# Designing a minibinder against a Gordonia bronchialis MFS transporter

An arginine stands out in this site on an MFS transporter from Gordonia bronchialis. Its charged tip can form salt bridges and hydrogen bonds, while its long stem offers a surface for nonpolar packing. Facing it is a helical minibinder of 65 residues.

Target sequence: MIFEPEPDDGPVEVSATYRVAEERHDEFLDAMAAVARSRRRTGARNWRLYRSGDEPDRFVEQFIVSSWSEYRRQHRDRWTSYDHDNVARVLAMTGSGEPDEEHLFTTDVR

Starting binder: SSEEVKKKLEELKEEFKIIAKNESKEYTKDLLAKEFDKVQDEFVLGDEEMELALKTYVEILKEID

Co-folded model of the target and the binder:
């Protein structure tokens, strides 16, 4: 994080990128369904999964959490071992092993 | 319907009082997460139902701890 958000800052749009070899796309999509449920159950809204038209093996999940403090509570207080396993299963199908996440906050265009 | 979802959430609340007494905290929390995810599969949850489900889930988690 280049700047430190305030707890009440939000909504937060979270974007996570995954690169998955073609032969594993079906398995990845099944695993991502579980991740989607984990995120929705713990506070995420508007969860979507996108596939890049420019880079067909690249997928991006996006979702909204109401505030920065709510996003932090999601993992700290509301995830269980089941949720960590869901994400670990997805990460095992990528080349990185680490999530590639961005946290985006609305900004004025005035 | 909203009434069916509310009834299911109340059933889970009562069920997990018993489970929490008879199982480890870690096992109980994992089962809770799985059971709540089944609610998402069984019902079409609008925003109001999702918010109620989150509130209920957090409430039960606190009681397990």
């Amino acid at each position: 994080m280049i700047f430190e958000p305030e707890p009440d800052d939000g909504p937060v749009e979270v974007s996570a990128t995954y690169r998955v070899a073609e032969e594993r796309h079906d398995e990845f999509l099944d695993a991502m369904a579980a991740v989607a449920r984990s995120r929705r159950r713990t506070g995420a809204r508007n969860w979507r999964l996108y596939r890049s038209g420019d880079e067909p093996d690249r997928f991006v999940e996006q979702f909204i959490v109401s505030s920065w403090s709510e996003y932090r509570r999601q993992h700290r207080d509301r995830w269980t071992s089941y949720d960590h396993d869901n994400v670990a299963r997805v990460l095992a199908m990528t080349g990185s092993g680490e999530p590639d996440e961005e946290h985006l906050f609305t900004t004025d265009v005035r | 319907s909203s009434e069916e979802v509310k009834k299911k959430l109340e059933e889970l609340k009562e069920e997990f009082k018993i489970i929490a007494k008879n199982e480890s905290k870690e096992y109980t929390k994992d089962l809770l997460a799985k059971e709540f995810d089944k609610v998402q599969d069984e019902f079409v949850l609008g925003d109001e139902e999702m918010e109620l489900a989150l509130k209920t889930y957090v409430e039960i988690l606190k009681e397990i701890d």

All structures here are computer models of the bound pair, and all outcomes are predicted from them, not measured.

The arginine is target Arg41, which meets the binder's second and third helices. Target residues are always marked as such, and all others belong to the binder. Each variant is made from, and compared with, the best design so far, called the incumbent.

## Variant 1

Problem: Tyr57, in helix 3, packs against target Arg41 and Arg78, hydrogen bonding to the former and to the latter's backbone. How does p.Tyr57Phe fare?

Solution: It scores below the incumbent. Phenylalanine still rests on target Arg41, but the hydrogen bonds and the contact with target Arg78 disappear. The missing hydroxyl probably anchors the ring between these arginines.

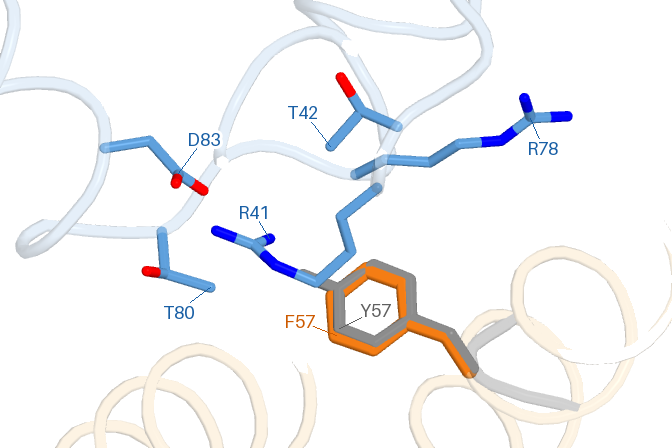
The p.Tyr57Phe site, with the old side chain gray, the new one orange, and target residues including Arg41 and Arg78 blue. Each close-up shows one of several predicted models, with close polar atoms joined by dashes; some don't hold up in repeat predictions, and the text doesn't count them.

## Variant 2

Problem: Phe36, in helix 2, lies against target Arg41. What follows from p.Phe36Glu?

Solution: The variant scores far below the incumbent and has no reliable docked arrangement. Although glutamate can pair with arginine, this position seems to need nonpolar packing.

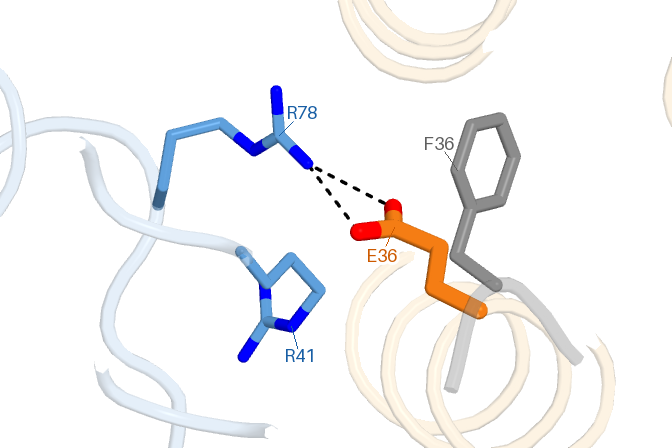
The p.Phe36Glu substitution beside target Arg41 and Arg78.

## Variant 3

Problem: Ala33 touches target Tyr82 and hydrogen bonds through its backbone to target Arg41. Asp37 forms a salt bridge with that arginine and touches target Arg37, while Val58 meets target Arg78. What do p.Ala33Ser, p.Asp37Ser and p.Val58Asp do together?

Solution: They score far below the incumbent, leaving the binder's placement uncertain. Removing the charge at position 37 is a plausible cause, but the effects cannot be separated.

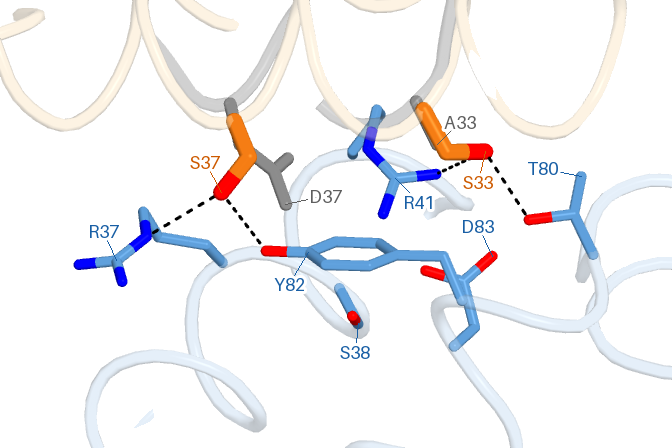
The p.Ala33Ser and p.Asp37Ser sites with target Arg37, Arg41 and Tyr82.

## Variant 4

Problem: Ala33 sits by target Arg41 and Tyr82, and Val58 by target Arg78. How does enlarging both, with p.Ala33Met and p.Val58Ile, turn out?

Solution: The pair scores far below the incumbent, and no dependable complex emerges. Methionine may crowd a space suited to alanine, though it is not tested alone.

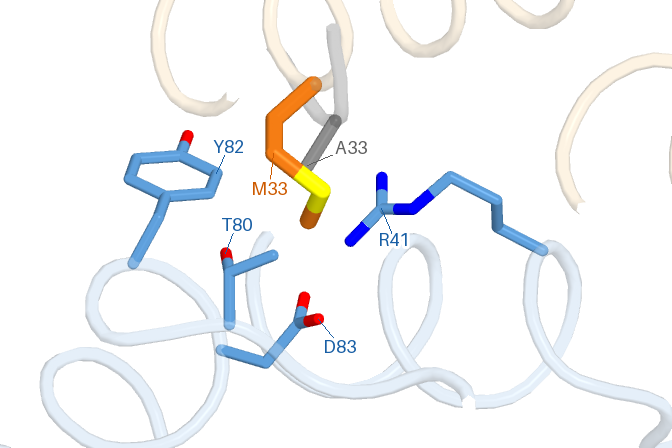
A view of p.Ala33Met near target Arg41 and Tyr82.

## Variant 5

Problem: Asp37 holds target Arg41 by a salt bridge, and Tyr57 links target Arg41 and Arg78. What happens with p.Asp37Ala and p.Tyr57Asn?

Solution: This variant scores far below the incumbent. Ala37 touches target Tyr82, and Asn57 contacts target Arg41 and bonds to its backbone. The salt bridge, the reach from position 57 to target Arg78 and Ala33's backbone hydrogen bond are gone, suggesting a looser predicted grip on the central arginine.

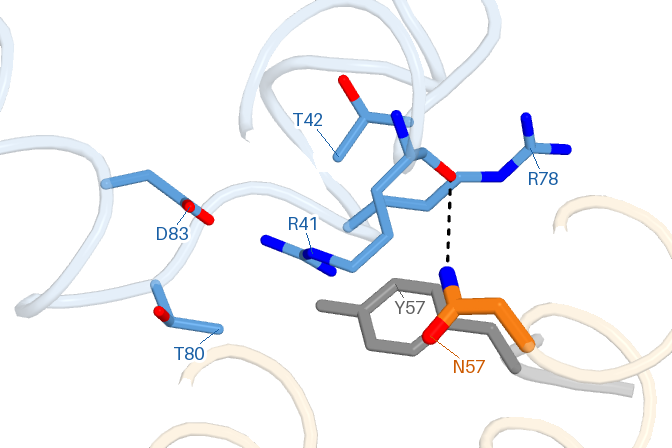
The p.Tyr57Asn site with target Arg41, Thr42 and Arg78.

## Variant 6

Problem: Gln40, in helix 2, lies along target Arg37 and Arg40 and hydrogen bonds to the former's backbone. Where does p.Gln40Thr land?

Solution: It scores below the incumbent. Threonine only grazes target Arg37 and is probably too short to replace glutamine. Hydrogen bonds also rearrange around target Ser81, and Ala33 loses its bond to target Arg41.

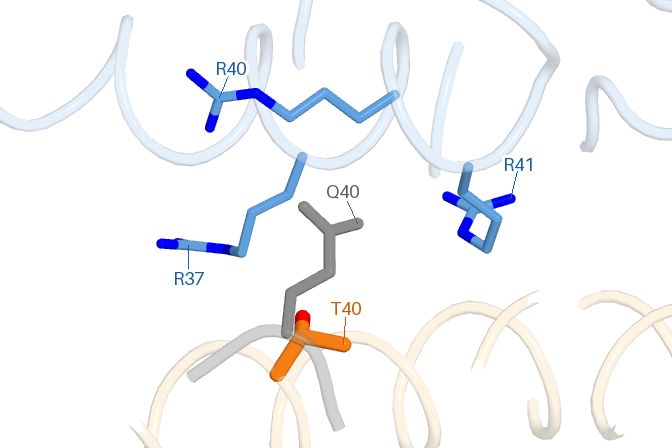
The p.Gln40Thr substitution among target Arg37, Arg40 and Arg41.

## Variant 7

Problem: Lys29, in helix 2, rests against target Thr80. What is the effect of p.Lys29Arg?

Solution: Despite keeping its charge, the variant scores far below the incumbent and cannot be placed with confidence. Arginine's broader tip may fit poorly, but the contacts do not explain so large a drop.

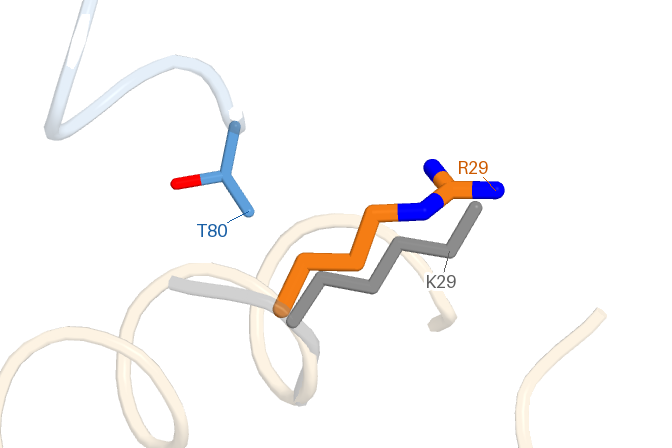
The p.Lys29Arg variant laid onto the earlier design's pose, beside target Thr80.

## Variant 8

Problem: Lys29 touches target Thr80, while Asp37 and Tyr57 engage target Arg41. How do p.Lys29Glu, p.Asp37Asn and p.Tyr57His fare together?

Solution: The combination scores far below the incumbent, with no trustworthy binding geometry. Asparagine lacks aspartate's charge and histidine lacks tyrosine's reach. Either could matter, as could the charge reversal at position 29.

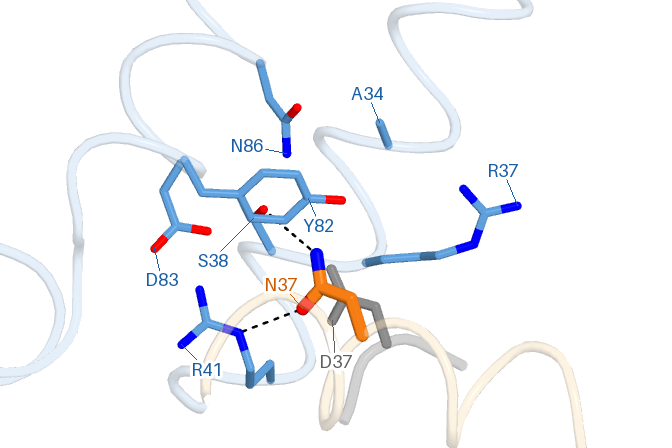
The p.Asp37Asn site with target Arg37, Arg41, Tyr82 and Asp83.

## Variant 9

Problem: Glu23 lies in a loop without lasting target contact, and Met50, in helix 3, leans on target Arg40. What comes of p.Glu23Gly with p.Met50Leu?

Solution: The pair scores above the incumbent, and both substitutions are carried forward. Leu50 packs against target Arg45 and hydrogen bonds to it through its own backbone. This new foothold is the likelier explanation, although glycine may help the loop turn.

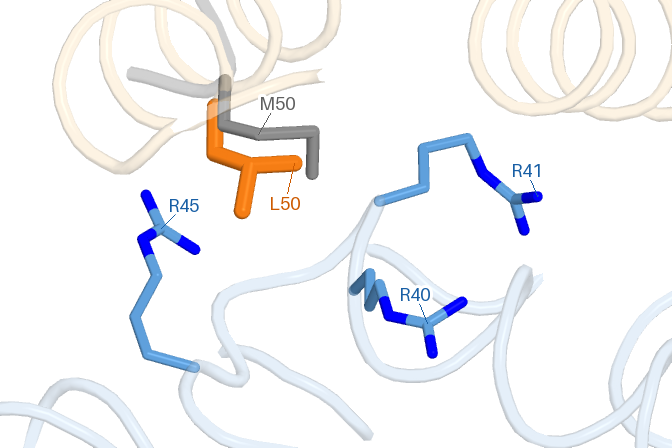
A view of p.Met50Leu with target Arg40, Arg41 and Arg45.

## Variant 10

Problem: Asp47, in helix 3, just brushes target Arg45. How does p.Asp47Glu compare?

Solution: It scores far below the incumbent, and the modelled docking becomes unreliable. Glutamate adds only a methylene group, and the faint original contact offers no clear explanation.

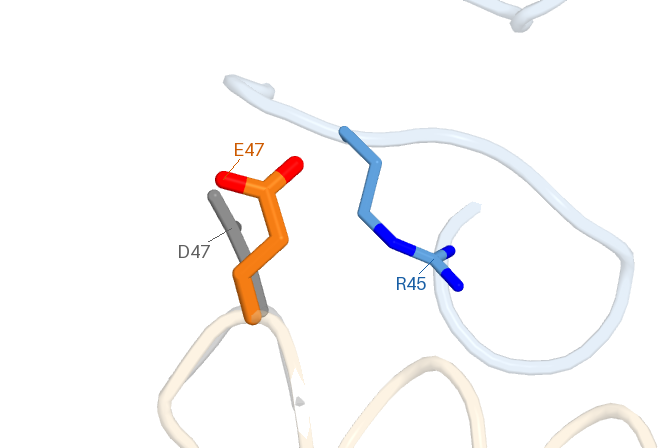
The p.Asp47Glu variant superimposed on the earlier design's pose, near target Arg45.

## Variant 11

Problem: Glu51, in helix 3, forms a salt bridge with target Arg45. What does p.Glu51Gln do?

Solution: The result scores far below the incumbent, without a convincing bound position. Glutamine is similar in size but neutral, so the negative charge appears to be what counts.

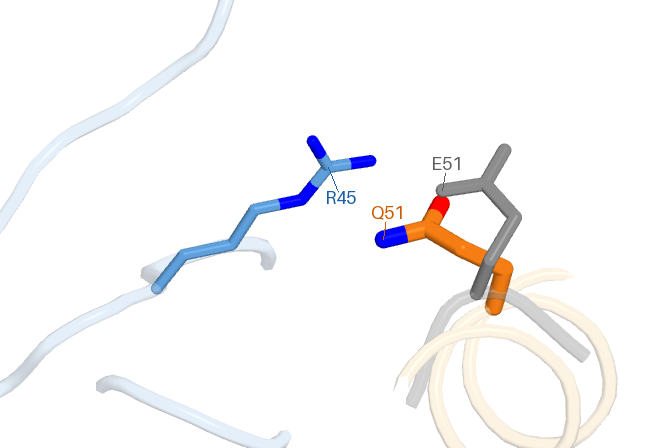
The p.Glu51Gln substitution opposite target Arg45.

## Variant 12

Problem: Phe36 contacts target Arg41, Val58 contacts target Arg78, and Ala53 in helix 3 has no regular target partner. What results from p.Phe36Leu, p.Ala53Val and p.Val58Ile?

Solution: This variant scores above the incumbent and replaces it. Leu36 and Ile58 keep their predecessors' partners, while Val53 and Asp37 now pack against target Arg41. Leu50 gains contact with target Arg40, though some packing on target Thr80 and Ser81 is lost. Leucine and valine may together enclose the central arginine's stem more snugly, but no single substitution can take the credit.

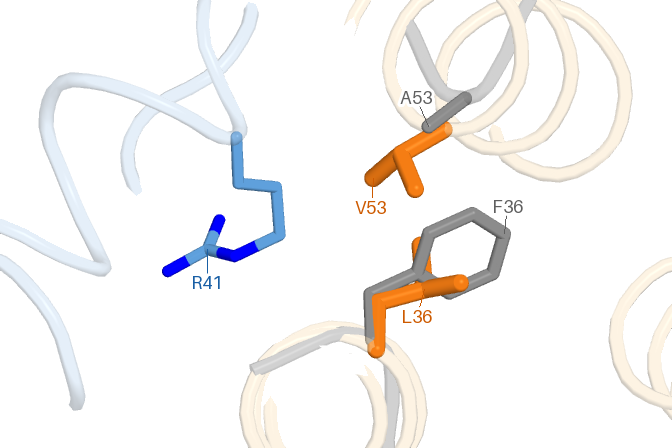
The p.Phe36Leu and p.Ala53Val substitutions around target Arg41.

## Variant 13

Problem: Leu61, late in helix 3, now only skims target Asp77 and Arg78. How does p.Leu61Asp fare?

Solution: It scores above the incumbent and is kept. Asp61 merely grazes target Asp77, itself an acid, so direct contacts do not explain the gain. Extra negative charge may suit this arginine-rich site at longer range.

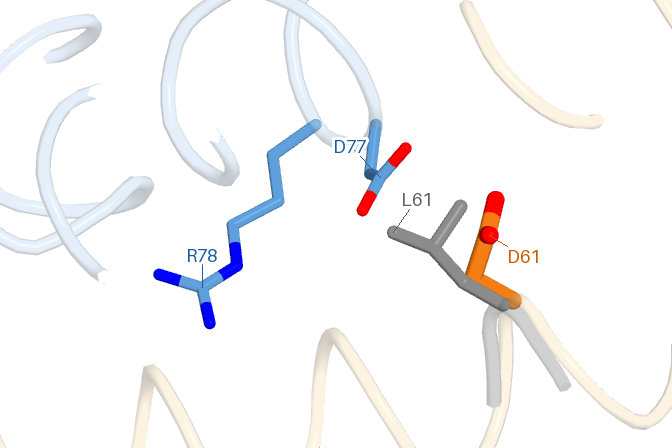
The p.Leu61Asp site beside target Asp77 and Arg78.

## Variant 14

Problem: Glu51 still pairs with target Arg45. What does p.Glu51Gln do in the updated incumbent?

Solution: It scores below the incumbent, a smaller drop than before. Gln51 makes no lasting contact, and Leu50 also lets go of target Arg45, although Asp37 gains a hydrogen bond to target Tyr82. The salt bridge probably holds that arginine where Leu50 can meet it.

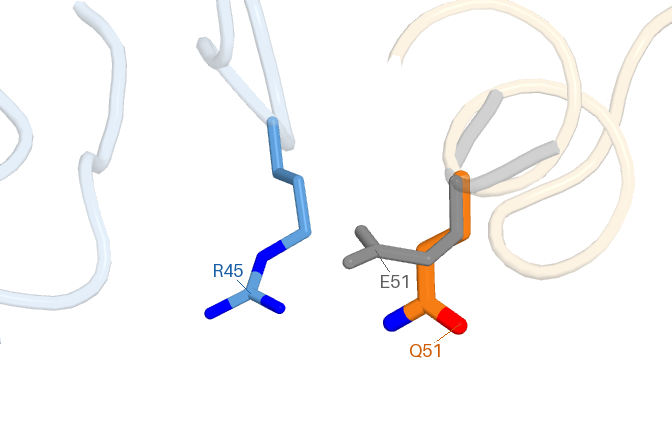
A view of p.Glu51Gln with target Arg45.

## Variant 15

Problem: Glu51, the salt bridge partner of target Arg45, becomes aromatic in p.Glu51Tyr. What is the outcome?

Solution: The variant scores far below the incumbent. Tyrosine finds no stable partner, Leu50 again loses target Arg45, and Asp37 again bonds to target Tyr82. A ring can stack against arginine, but here it apparently cannot stand in for the charge.

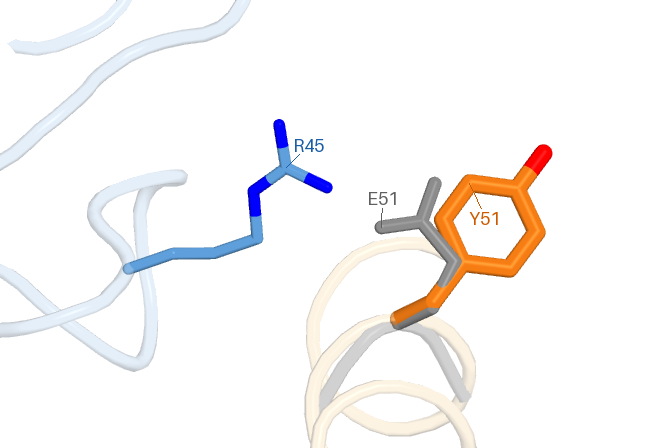
The p.Glu51Tyr substitution near target Arg45.

## Variant 16

Problem: Asp30, in helix 2, hydrogen bonds to target Thr80 and the backbone of target Ser81 and Tyr82. Leu50 and Glu51 hold target Arg45. How do p.Asp30Gln, p.Leu50Glu and p.Glu51Trp perform?

Solution: Together they score far below the incumbent. Gln30 bonds only to target Ser81, Glu50 forms a salt bridge with target Arg40, and Trp51 has no persistent contact. Ala33 also loses target Arg41. New interactions, including a salt bridge from Asp37 to target Arg37, seem unable to offset disruption at both ends of the interface.

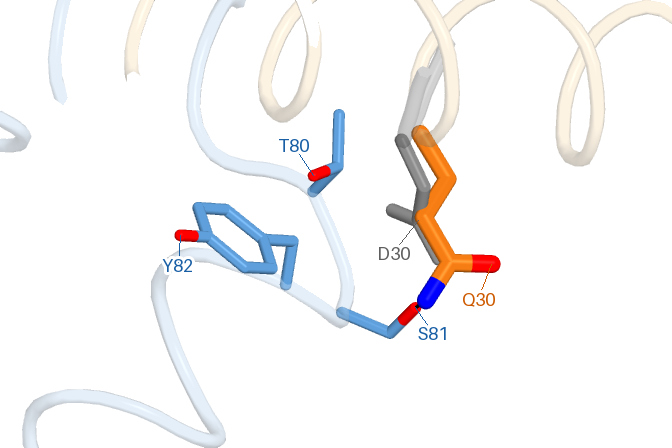
The p.Asp30Gln site with target Thr80, Ser81 and Tyr82.

## Variant 17

Problem: Along helix 2, Glu26 bonds to target Ser81, Asp30 to the target stretch from Thr80 to Tyr82, and Lys34 lies against target Tyr82. What follows from p.Glu26Pro, p.Asp30Glu and p.Lys34Leu?

Solution: The set scores below the incumbent. Pro26 loses contact, Glu30 bonds to target Ser81, and Glu30 and Leu34 both touch target Tyr82. Lys29 gains contacts with target Asp77 and Thr80, but Asp30's bonds to the target backbone vanish. The shorter aspartate may fit that backbone best, though proline could also contribute to the drop.

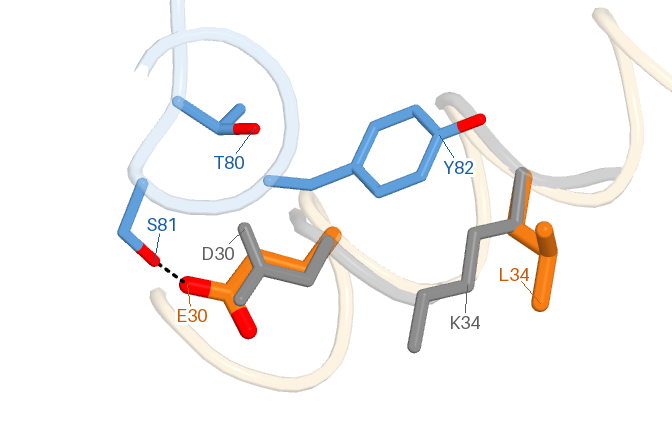
The p.Asp30Glu and p.Lys34Leu substitutions by target Thr80, Ser81 and Tyr82.

## Variant 18

Problem: Leu50 contacts target Arg40 and Arg45, whereas nearby Leu52 has no consistent target contact. Where do p.Leu50Ile and p.Leu52Glu leave the design?

Solution: It scores far below the incumbent. Ile50 retains only target Arg40, which Gln40 releases, and Leu54 loses target Arg78. Isoleucine's branching near the backbone may shift the packing, or Glu52 may disturb the binder's own fold.

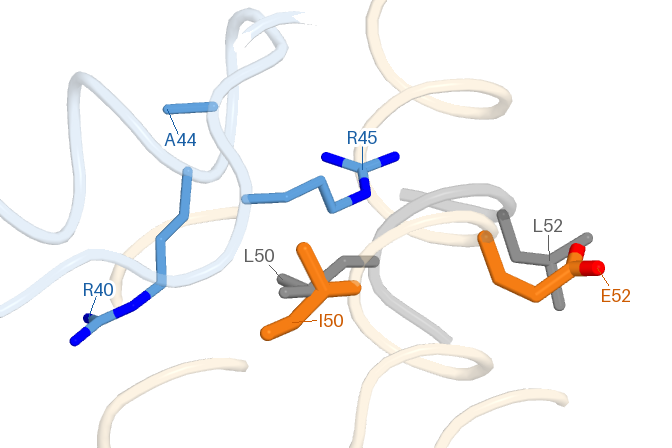
The p.Leu50Ile and p.Leu52Glu sites with target Arg40, Ala44 and Arg45.

## Variant 19

Problem: Asp47 lightly touches target Arg45, and Leu54, in helix 3, sits against target Thr42, Gly43 and Arg78. What happens with p.Asp47Glu and p.Leu54Tyr?

Solution: The pair scores far below the incumbent. Glu47 bonds to the backbone of target Asn46, and Tyr54 bonds to target Glu70 while trading target Arg78 for target Arg41. Meanwhile, Glu26 and Asp30 lose contacts around target Ser81 and Tyr82. The larger ring may tilt the binder, but p.Asp47Glu alone is costly in variant 10, so tyrosine need not be responsible.

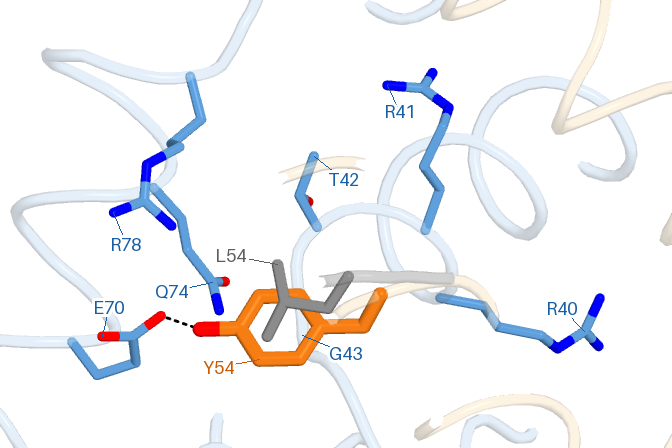
The p.Leu54Tyr substitution among target Arg41, Thr42, Gly43, Glu70 and Arg78.

## What the target wants

The best design is variant 13, which scores far above the start. It carries p.Glu23Gly, p.Phe36Leu, p.Met50Leu, p.Ala53Val, p.Val58Ile and p.Leu61Asp, and its interface is predicted with confidence.

Final binder: SSEEVKKKLEELKEEFKIIAKNGSKEYTKDLLAKELDKVQDEFVLGDEELELVLKTYIEIDKEID

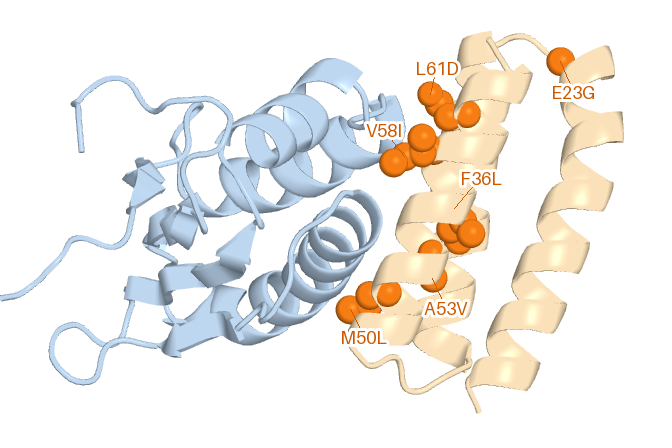
The whole final complex, with the target pale blue, the binder pale orange and side chains that differ from the start as orange spheres.

The predictions favor surrounding target Arg41 with mixed chemistry: nonpolar side chains at 36 and 53, tyrosine with its hydroxyl at 57, and probably a small residue at 33 and aspartate at 37. Nearby, Gln40 supplies the reach to target Arg37 and Arg40, Asp41 pairs with target Arg37, and Leu54 covers target Thr42, Gly43 and Arg78.

At one end of the interface, the models favor leucine at 50 and glutamate at 51 against target Arg45. At the other, they favor Asp30 against the target stretch from Thr80 to Tyr82, supported by Glu26 and Lys34, though these are only changed in combination. Aspartate is preferred to leucine at peripheral position 61.

The predictions argue against placing an acid at 36, neutralizing 51, shortening 40 or removing the hydroxyl at 57. They also favor keeping Lys29 and Asp47, where even larger side chains of the same charge score far below the originals.